Interviewer: The target is proteasome assembly chaperone 3 from Chalcidoidea: MLSKSCAVIINDNHTDIVVNVYSNRVFLVLSQYKKLGSLVTVAKESVLREFNSDVYSTKVIFGKDEPEIHAASRYIAGELNFDKPLLVSICLKDFQVETLRAVVKAVKKIKPS

The starting antibody Fv, numbered sequentially along each chain, is: VH: QVQLVQSGAEVKKPGSSVKVSCKASGGSISDSVISWVRQAPGQGLEWMGWILPIIGLTNYAQKFQGRVIITADESSNTAYMELNSLKSEDTAVYYCAKPQEIRNPYTGYSSEIGLAIWGQGTMVTVSS VL: DIVLTQTPLSLPVSLGDQASISCRSSQSLLDSSGNSYLHWYLQKPGQSPKLLIYKVSNRLSGVPDRFSGSGSGTDFTLKISRVEAEDLGVYFCSQDGLDGIPTFGAGTKLELK

The predicted pose of the binder on its target:
Amino acid sequence: MLSKSCAVIINDNHTDIVVNVYSNRVFLVLSQYKKLGSLVTVAKESVLREFNSDVYSTKVIFGKDEPEIHAASRYIAGELNFDKPLLVSICLKDFQVETLRAVVKAVKKIKPS
Amino acid sequence: QVQLVQSGAEVKKPGSSVKVSCKASGGSISDSVISWVRQAPGQGLEWMGWILPIIGLTNYAQKFQGRVIITADESSNTAYMELNSLKSEDTAVYYCAKPQEIRNPYTGYSSEIGLAIWGQGTMVTVSS
Amino acid sequence: DIVLTQTPLSLPVSLGDQASISCRSSQSLLDSSGNSYLHWYLQKPGQSPKLLIYKVSNRLSGVPDRFSGSGSGTDFTLKISRVEAEDLGVYFCSQDGLDGIPTFGAGTKLELK
């Protein structure tokens, strides 16, 4: 397991970010104020990849099951494009596009190349 | 359909430990939270903790922190709950349980909700 | 911890009666989408608990339509429109979505007069 972490401020909120790379998946933690929030699995379906379109399936294992969490998880997966399935622990105070872009930017800085 | 089958009843002395197994068939335990819940005779249900086997993530109820160890072996599709330093108050039926995947028909999103699938229970009796 | 309080603790009935069981949460179980993470279980003597209703009002497959759930936020009700012998046992409410720690009500015993 490879593990990288950082802490950043996003819209005045302390945000802890952890990327743990396992042999079979990436575990991504996005935590504001040391809370875990919802745990979501994200897998690429790619049914329409010949049409240059990726389809993701998401499943909330525990925590809030809100459409915003599914949408945020899909956006993050698409922007980060890990070569392994994603498991994300997501606890953000909001899911605005600016917040999600800042999160992706921070993760990219610590993501192994 | 997923089924959970637990190990058999046990009689233990105070101060000893017990380890209960929970084997799944008809589906993998890897991407699902497996919970352990106990019930003392004539009493209600008490959550002890859960494990997410795919990464070994555990969460324990505060009451059992330091005494309970929940593990999983993906190769045998089996979860385990070990309770140490047993007391007579630990006499109970111990259940493993897991949620069922529920898909929202309006959004198409899915989640695992509730404890839909239960093992048959394992009676643990602690007496001198 | 979120405490769930059930009333009554014992509910004697005659077959064919309507039964009504209350569950109150110490904290709101409502998410931003209007869902409440409150579930109902039945445990018959000598058996494991069985999930009947999830997220307030959604019957699990195979659960008769004489069972209905209602409520939101902190106050929830399970109703049985016409009690049958197979409905006797202990009913539990439970929550499991807001903080990753499930809790259970103390139970309501539905029994013959």

Designer: None of these binders has been made or tested; all structures and binding effects are predictions.

Interviewer: Light-chain Asp31, in CDR-L1, sits against the target's like-charged Glu66. Is Asp31His likely to reinforce the interaction?

Designer: No, it is likely left as is. Histidine hydrogen-bonds to Glu66 and touches target Lys64, but light-chain Ser32 loses its bonds to Glu66, perhaps cancelling the gain.

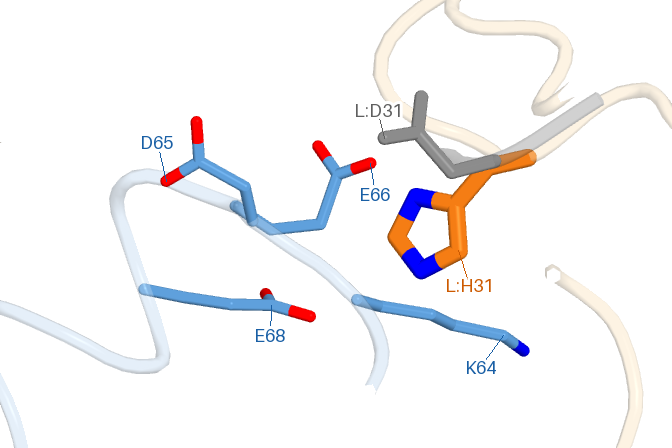
Light-chain Asp31His near target Lys64, Asp65, Glu66 and Glu68, with the old side chain gray, the new orange and the target blue. Throughout, dashed lines are the polar contacts of just the one model drawn; a bond that most other predictions lack is treated as absent in the text.

Interviewer: Heavy-chain Tyr109, in CDR-H3, lies against the target's helical Pro67, His70 and Arg74. Would Tyr109Val tighten or loosen the grip?

Designer: Loosen it, by prediction. Valine keeps only His70, and is probably too short to span that surface.

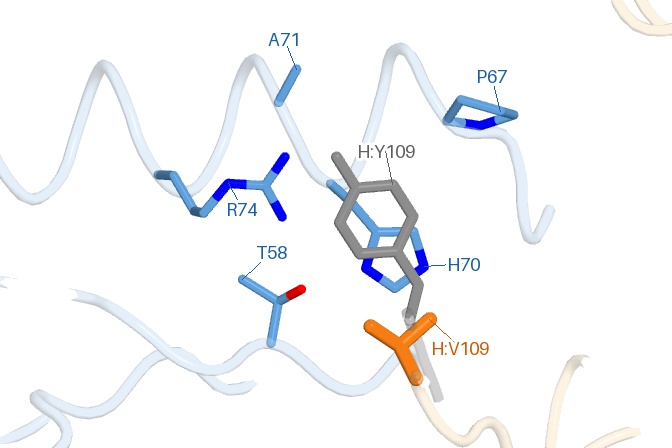
Heavy-chain Tyr109Val near target Pro67, His70 and Arg74.

Interviewer: Heavy-chain Leu52, in CDR-H2, touches target Ile61. What happens to binding with Leu52Arg?

Designer: It probably deteriorates sharply. No reliable bound arrangement emerges, though a long, charged side chain plausibly fits this hydrophobic patch poorly.

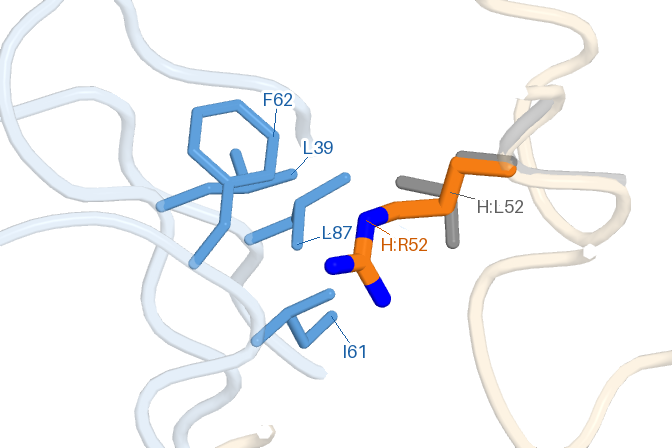
Heavy-chain Leu52Arg, laid onto the earlier pose, near target Leu39, Ile61, Phe62 and Leu87.

Interviewer: Heavy-chain Ser110 hydrogen-bonds to the backbone of target Thr58 and Val60. Does Ser110Tyr improve binding?

Designer: No, predicted binding stays about the same. Tyrosine keeps the backbone bond to Val60 and trades the Thr58 bond for contact with target Lys59, apparently an even exchange.

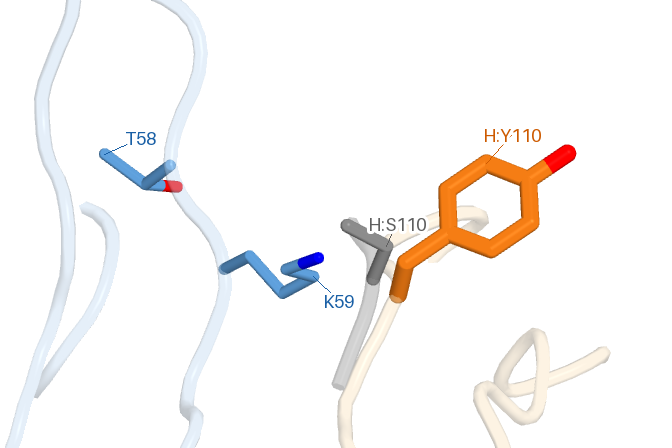
Heavy-chain Ser110Tyr near target Thr58 and Lys59.

Interviewer: Take heavy-chain Asp31Asn, Tyr109Asn and Glu112Arg together. Asp31 grazes target Lys59 and Ile61, Tyr109 covers the helix, and Glu112 has a salt bridge to Lys59 and a backbone bond to target Val60. Does this mutant outperform the working design?

Designer: No, it is predicted to underperform badly. All three make new hydrogen bonds, but the Glu112 salt bridge and both backbone bonds to Val60 disappear. Arginine near Lys59 may disrupt that pairing, though no mutation is isolated.

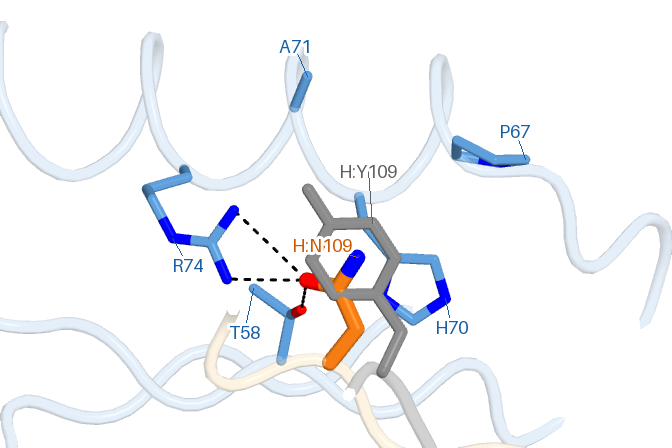
Heavy-chain Tyr109Asn near target Thr58, His70 and Arg74.

Interviewer: Light-chain Tyr37 bonds to the backbone of target Asp65, and light-chain Lys55 pairs with its charge. Are light-chain Tyr37Phe and Lys55Asn, plus heavy-chain Tyr109Leu at the helix, likely to reinforce the interaction?

Designer: No, they likely undermine it severely. The complex cannot be modelled with confidence. Removing both the hydroxyl and the charge that hold Asp65 is one possible cause.

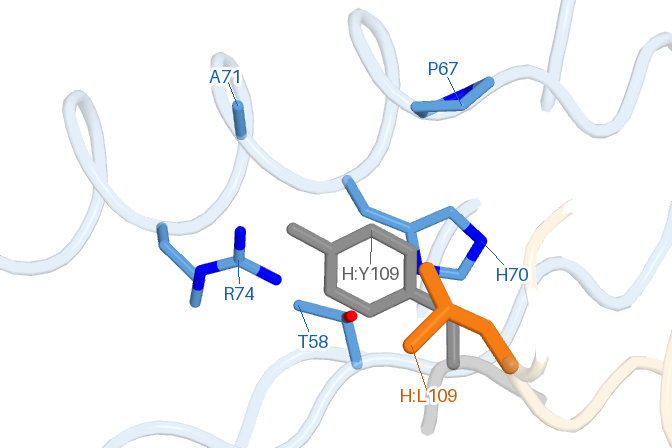
Heavy-chain Tyr109Leu near target Pro67, His70 and Arg74.

Interviewer: Would heavy-chain Tyr109Pro, replacing the ring against the helix, tighten or loosen the grip?

Designer: Loosen it, in the model. Proline only brushes target Lys59, and neighboring Ser110 loses its bonds to target Thr58 and Val60. Proline's constrained backbone may distort the loop.

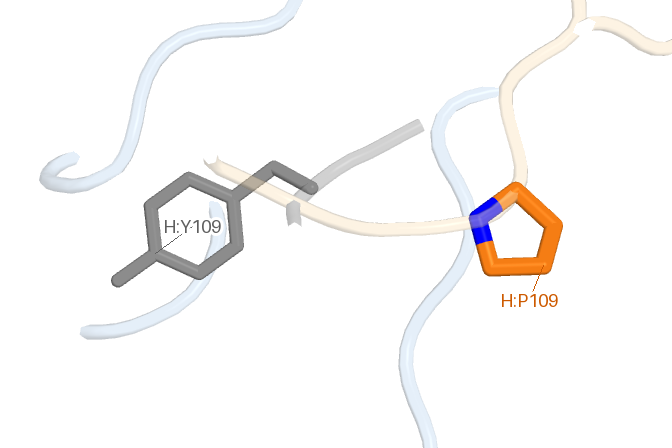
Heavy-chain Tyr109Pro, with the old binder laid onto the new pose and no target residue close enough to draw.

Interviewer: Light-chain Gly100, in CDR-L3, just reaches target Phe62. What happens with Gly100Val?

Designer: Binding probably improves, and this becomes the working design. Valine makes no consistent target contact, so the cause is unclear. Heavy-chain Glu101 gains a salt bridge to target Lys59 and light-chain Asn35 a bond to target Glu66, suggesting an indirect effect.

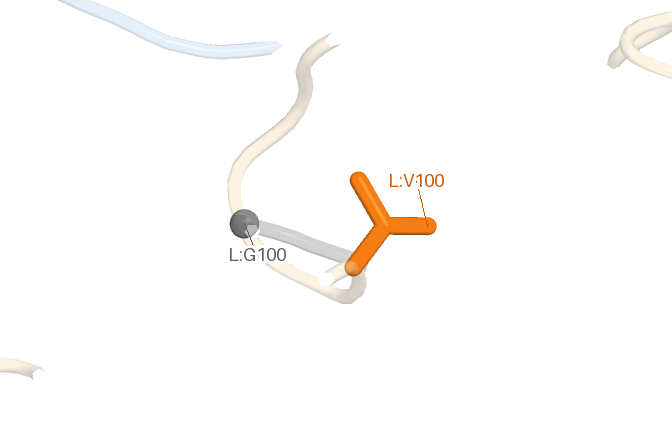
Light-chain Gly100Val, with the old binder laid onto the new pose and no target residue close enough to draw.

Interviewer: Light-chain Ser33 touches target Glu66, while Tyr37 meets target Lys64 and the Asp65 backbone. Do Ser33Arg and Tyr37Arg improve binding?

Designer: No, predicted binding is worse. The arginines form salt bridges with target Glu68 and Asp65, respectively, but Tyr37's contacts and the two bonds just gained are lost. Matching charges seems insufficient compensation.

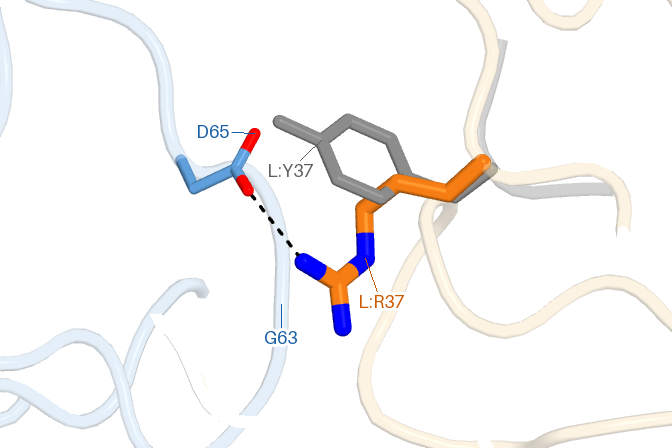
Light-chain Tyr37Arg near target Gly63 and Asp65, with the old binder laid onto the new pose.

Interviewer: Now combine heavy-chain Ser110Tyr with light-chain Asp31Tyr and Asp99Phe. Ser110 meets target Lys59 and Val60, and Asp31 sits by target Lys64 and Glu66. Asp99 touches target Lys35 and bonds to the backbone of Leu36 and Gly37. Does this outperform the working design?

Designer: Yes, it is predicted to, and all three carry forward. The binder shifts: Phe99 settles against target Tyr33, Lys35 and Cys91, Tyr31 lies along Lys64 and Glu66, and Tyr110 makes only slight contact. Heavy-chain Tyr109 keeps just His70 of the helix. Aromatic packing and less charge repulsion may help, but the credit is shared.

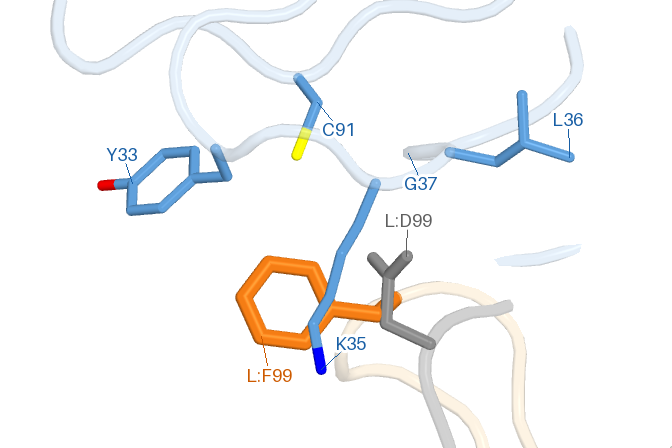
Light-chain Asp99Phe near target Tyr33, Lys35, Leu36, Gly37 and Cys91.

Interviewer: With heavy-chain Tyr109 resting on target His70, is Tyr109Asp likely to reinforce the interaction?

Designer: No, it likely undermines it. Aspartate keeps His70 and adds a salt bridge to target Arg74, but light-chain Val100 loses contacts it now makes with target Leu36 and Phe62. The charge pair may not repay the lost bulk.

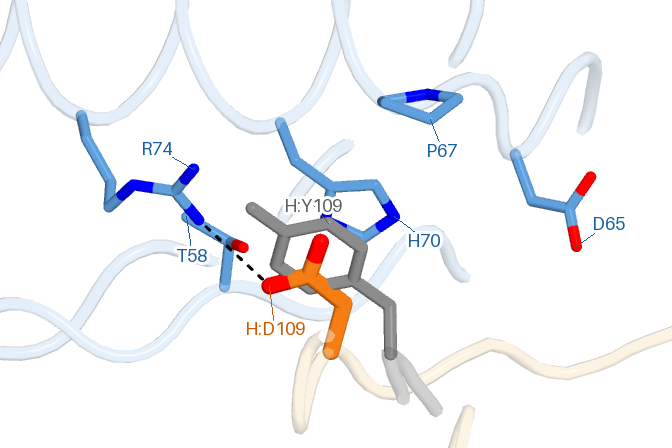
Heavy-chain Tyr109Asp near target His70 and Arg74.

Interviewer: Heavy-chain Glu112 pairs with target Lys59, and light-chain Tyr31 and Tyr37 line the target's Lys64 to Glu66 loop. Would Glu112Phe, Tyr31Lys and Tyr37Trp together tighten or loosen the grip?

Designer: Loosen it greatly, the prediction says. Phe112 keeps the packing and backbone bond but cannot form the salt bridge. Lys31 has no lasting contact, and Trp37 only skims target Gly63. Weakening two anchoring regions at once could explain the drop.

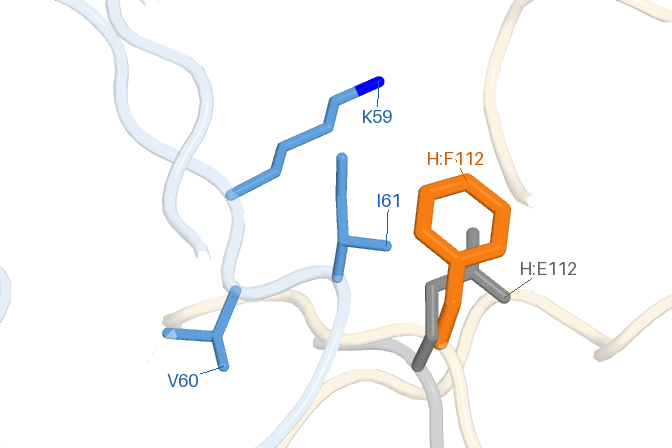
Heavy-chain Glu112Phe near target Lys59, Val60 and Ile61.

Interviewer: Heavy-chain Tyr109 touches target His70, while Ser111 touches target Val60 and bonds to Asp65. What happens with Tyr109Leu plus Ser111Asn?

Designer: Binding probably stays level, so neither is kept. Both retain their packing; Asn111 loses the Asp65 bond, but heavy-chain Asn104 supplies one. Leucine may be large and hydrophobic enough to stand in for tyrosine.

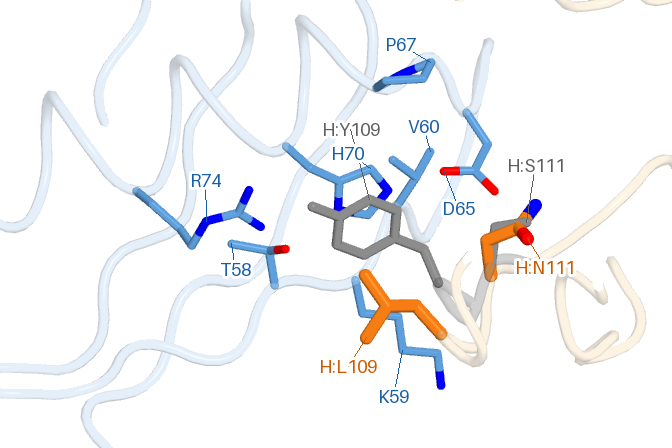
Heavy-chain Ser111Asn and Tyr109Leu near target Val60, Asp65 and His70.

Interviewer: Does heavy-chain Tyr109Asn alone, at that His70 contact, improve binding?

Designer: No, modelled binding is worse. Asparagine keeps His70 and hydrogen-bonds to target Arg74. The contacts don't explain the decline, but smaller polar residues again seem a poor fit.

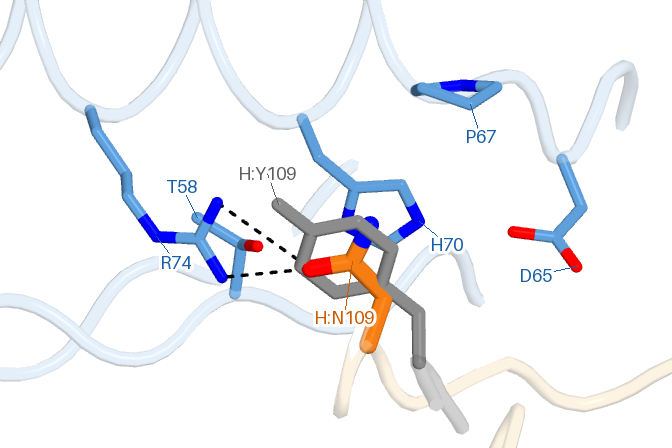
Heavy-chain Tyr109Asn near target His70 and Arg74.

Interviewer: Heavy-chain Glu101 lies against target Lys59 and forms a salt bridge with it. Does Glu101Asp outperform the working design?

Designer: No, predicted performance is on par, and glutamate stays. Aspartate loses the packing but keeps the bridge, suggesting that charge matters more than length.

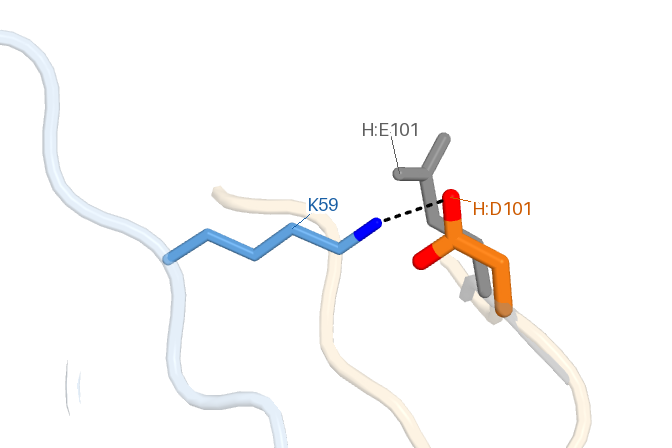
Heavy-chain Glu101Asp near target Lys59.

Interviewer: Light-chain Ser32 brushes target Glu68, and light-chain Pro102 rests on target Phe62. Are Ser32Asn and Pro102Val likely to reinforce the interaction?

Designer: Yes, likely so, and both join the working design. Val102 keeps Phe62, while Asn32 has no persistent contact. The benefit may be indirect: heavy-chain Asp31, Tyr109 and Tyr110 gain, respectively, a salt bridge to target Arg25, contact with Arg74 and a backbone bond to Val60.

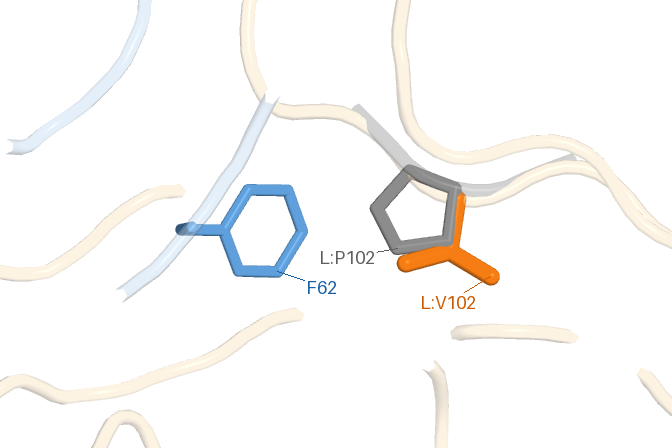
Light-chain Pro102Val near target Phe62.

Interviewer: Heavy-chain Leu52 touches target Ile61 and Leu87, light-chain Asn35 bonds to target Glu66, and light-chain Phe99 meets target Tyr33, Lys35 and Cys91. Would Leu52Ile, Asn35His and Phe99Ser tighten or loosen the grip?

Designer: They are expected to loosen it greatly. His35 keeps the bond, but Ile52 loses Ile61 and Ser99 leaves its patch uncovered. Lost hydrophobic packing is the likely cause, though the mutations can't be separated.

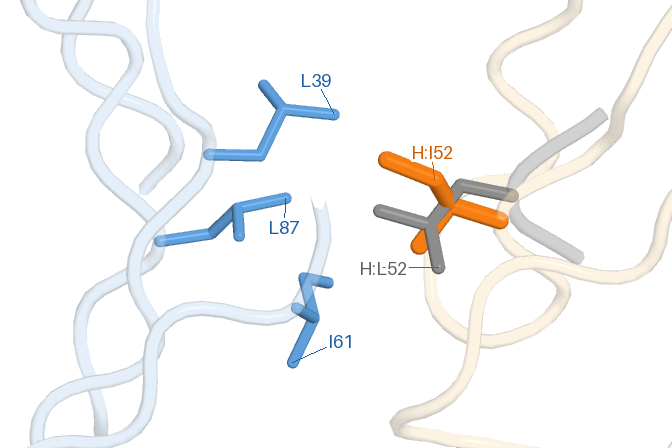
Heavy-chain Leu52Ile near target Leu39, Ile61 and Leu87.

Interviewer: Which design is best overall?

Designer: The one with heavy-chain Ser110Tyr and light-chain Asp31Tyr, Ser32Asn, Asp99Phe, Gly100Val and Pro102Val. It is predicted to bind far better than the start, with a confidently modelled interface: VH: QVQLVQSGAEVKKPGSSVKVSCKASGGSISDSVISWVRQAPGQGLEWMGWILPIIGLTNYAQKFQGRVIITADESSNTAYMELNSLKSEDTAVYYCAKPQEIRNPYTGYYSEIGLAIWGQGTMVTVSS VL: DIVLTQTPLSLPVSLGDQASISCRSSQSLLYNSGNSYLHWYLQKPGQSPKLLIYKVSNRLSGVPDRFSGSGSGTDFTLKISRVEAEDLGVYFCSQDGLFVIVTFGAGTKLELK

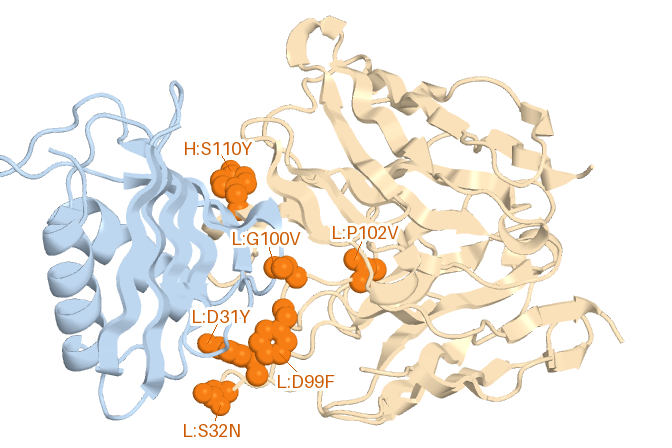
The final complex, with the target pale blue, the binder pale orange and side chains that differ from the start as orange spheres.

Interviewer: What does this target want from a binder?

Designer: The predictions favor hydrophobic cover for the target's Phe27, Leu39, Ile61, Phe62 and Leu87, supplied by heavy-chain Trp50, Leu52, Ile55 and Leu57 and light-chain Val100 and Val102. They also favor light-chain Phe99 beside target Tyr33 and Cys91, and a large residue, such as tyrosine, at heavy-chain 109 against the helix.

On the polar side, they favor acids at heavy-chain 101 and 112 for target Lys59, and CDR-H3 backbone bonds to target Val60. Light-chain Tyr31, Tyr37 and Lys55 hold the target's Lys64 to Glu66 loop, although several of these preferences rest on combined mutations.

They disfavor arginine at heavy-chain 52, small residues or proline at heavy-chain 109, and giving up existing packing just to add a salt bridge or hydrogen bond.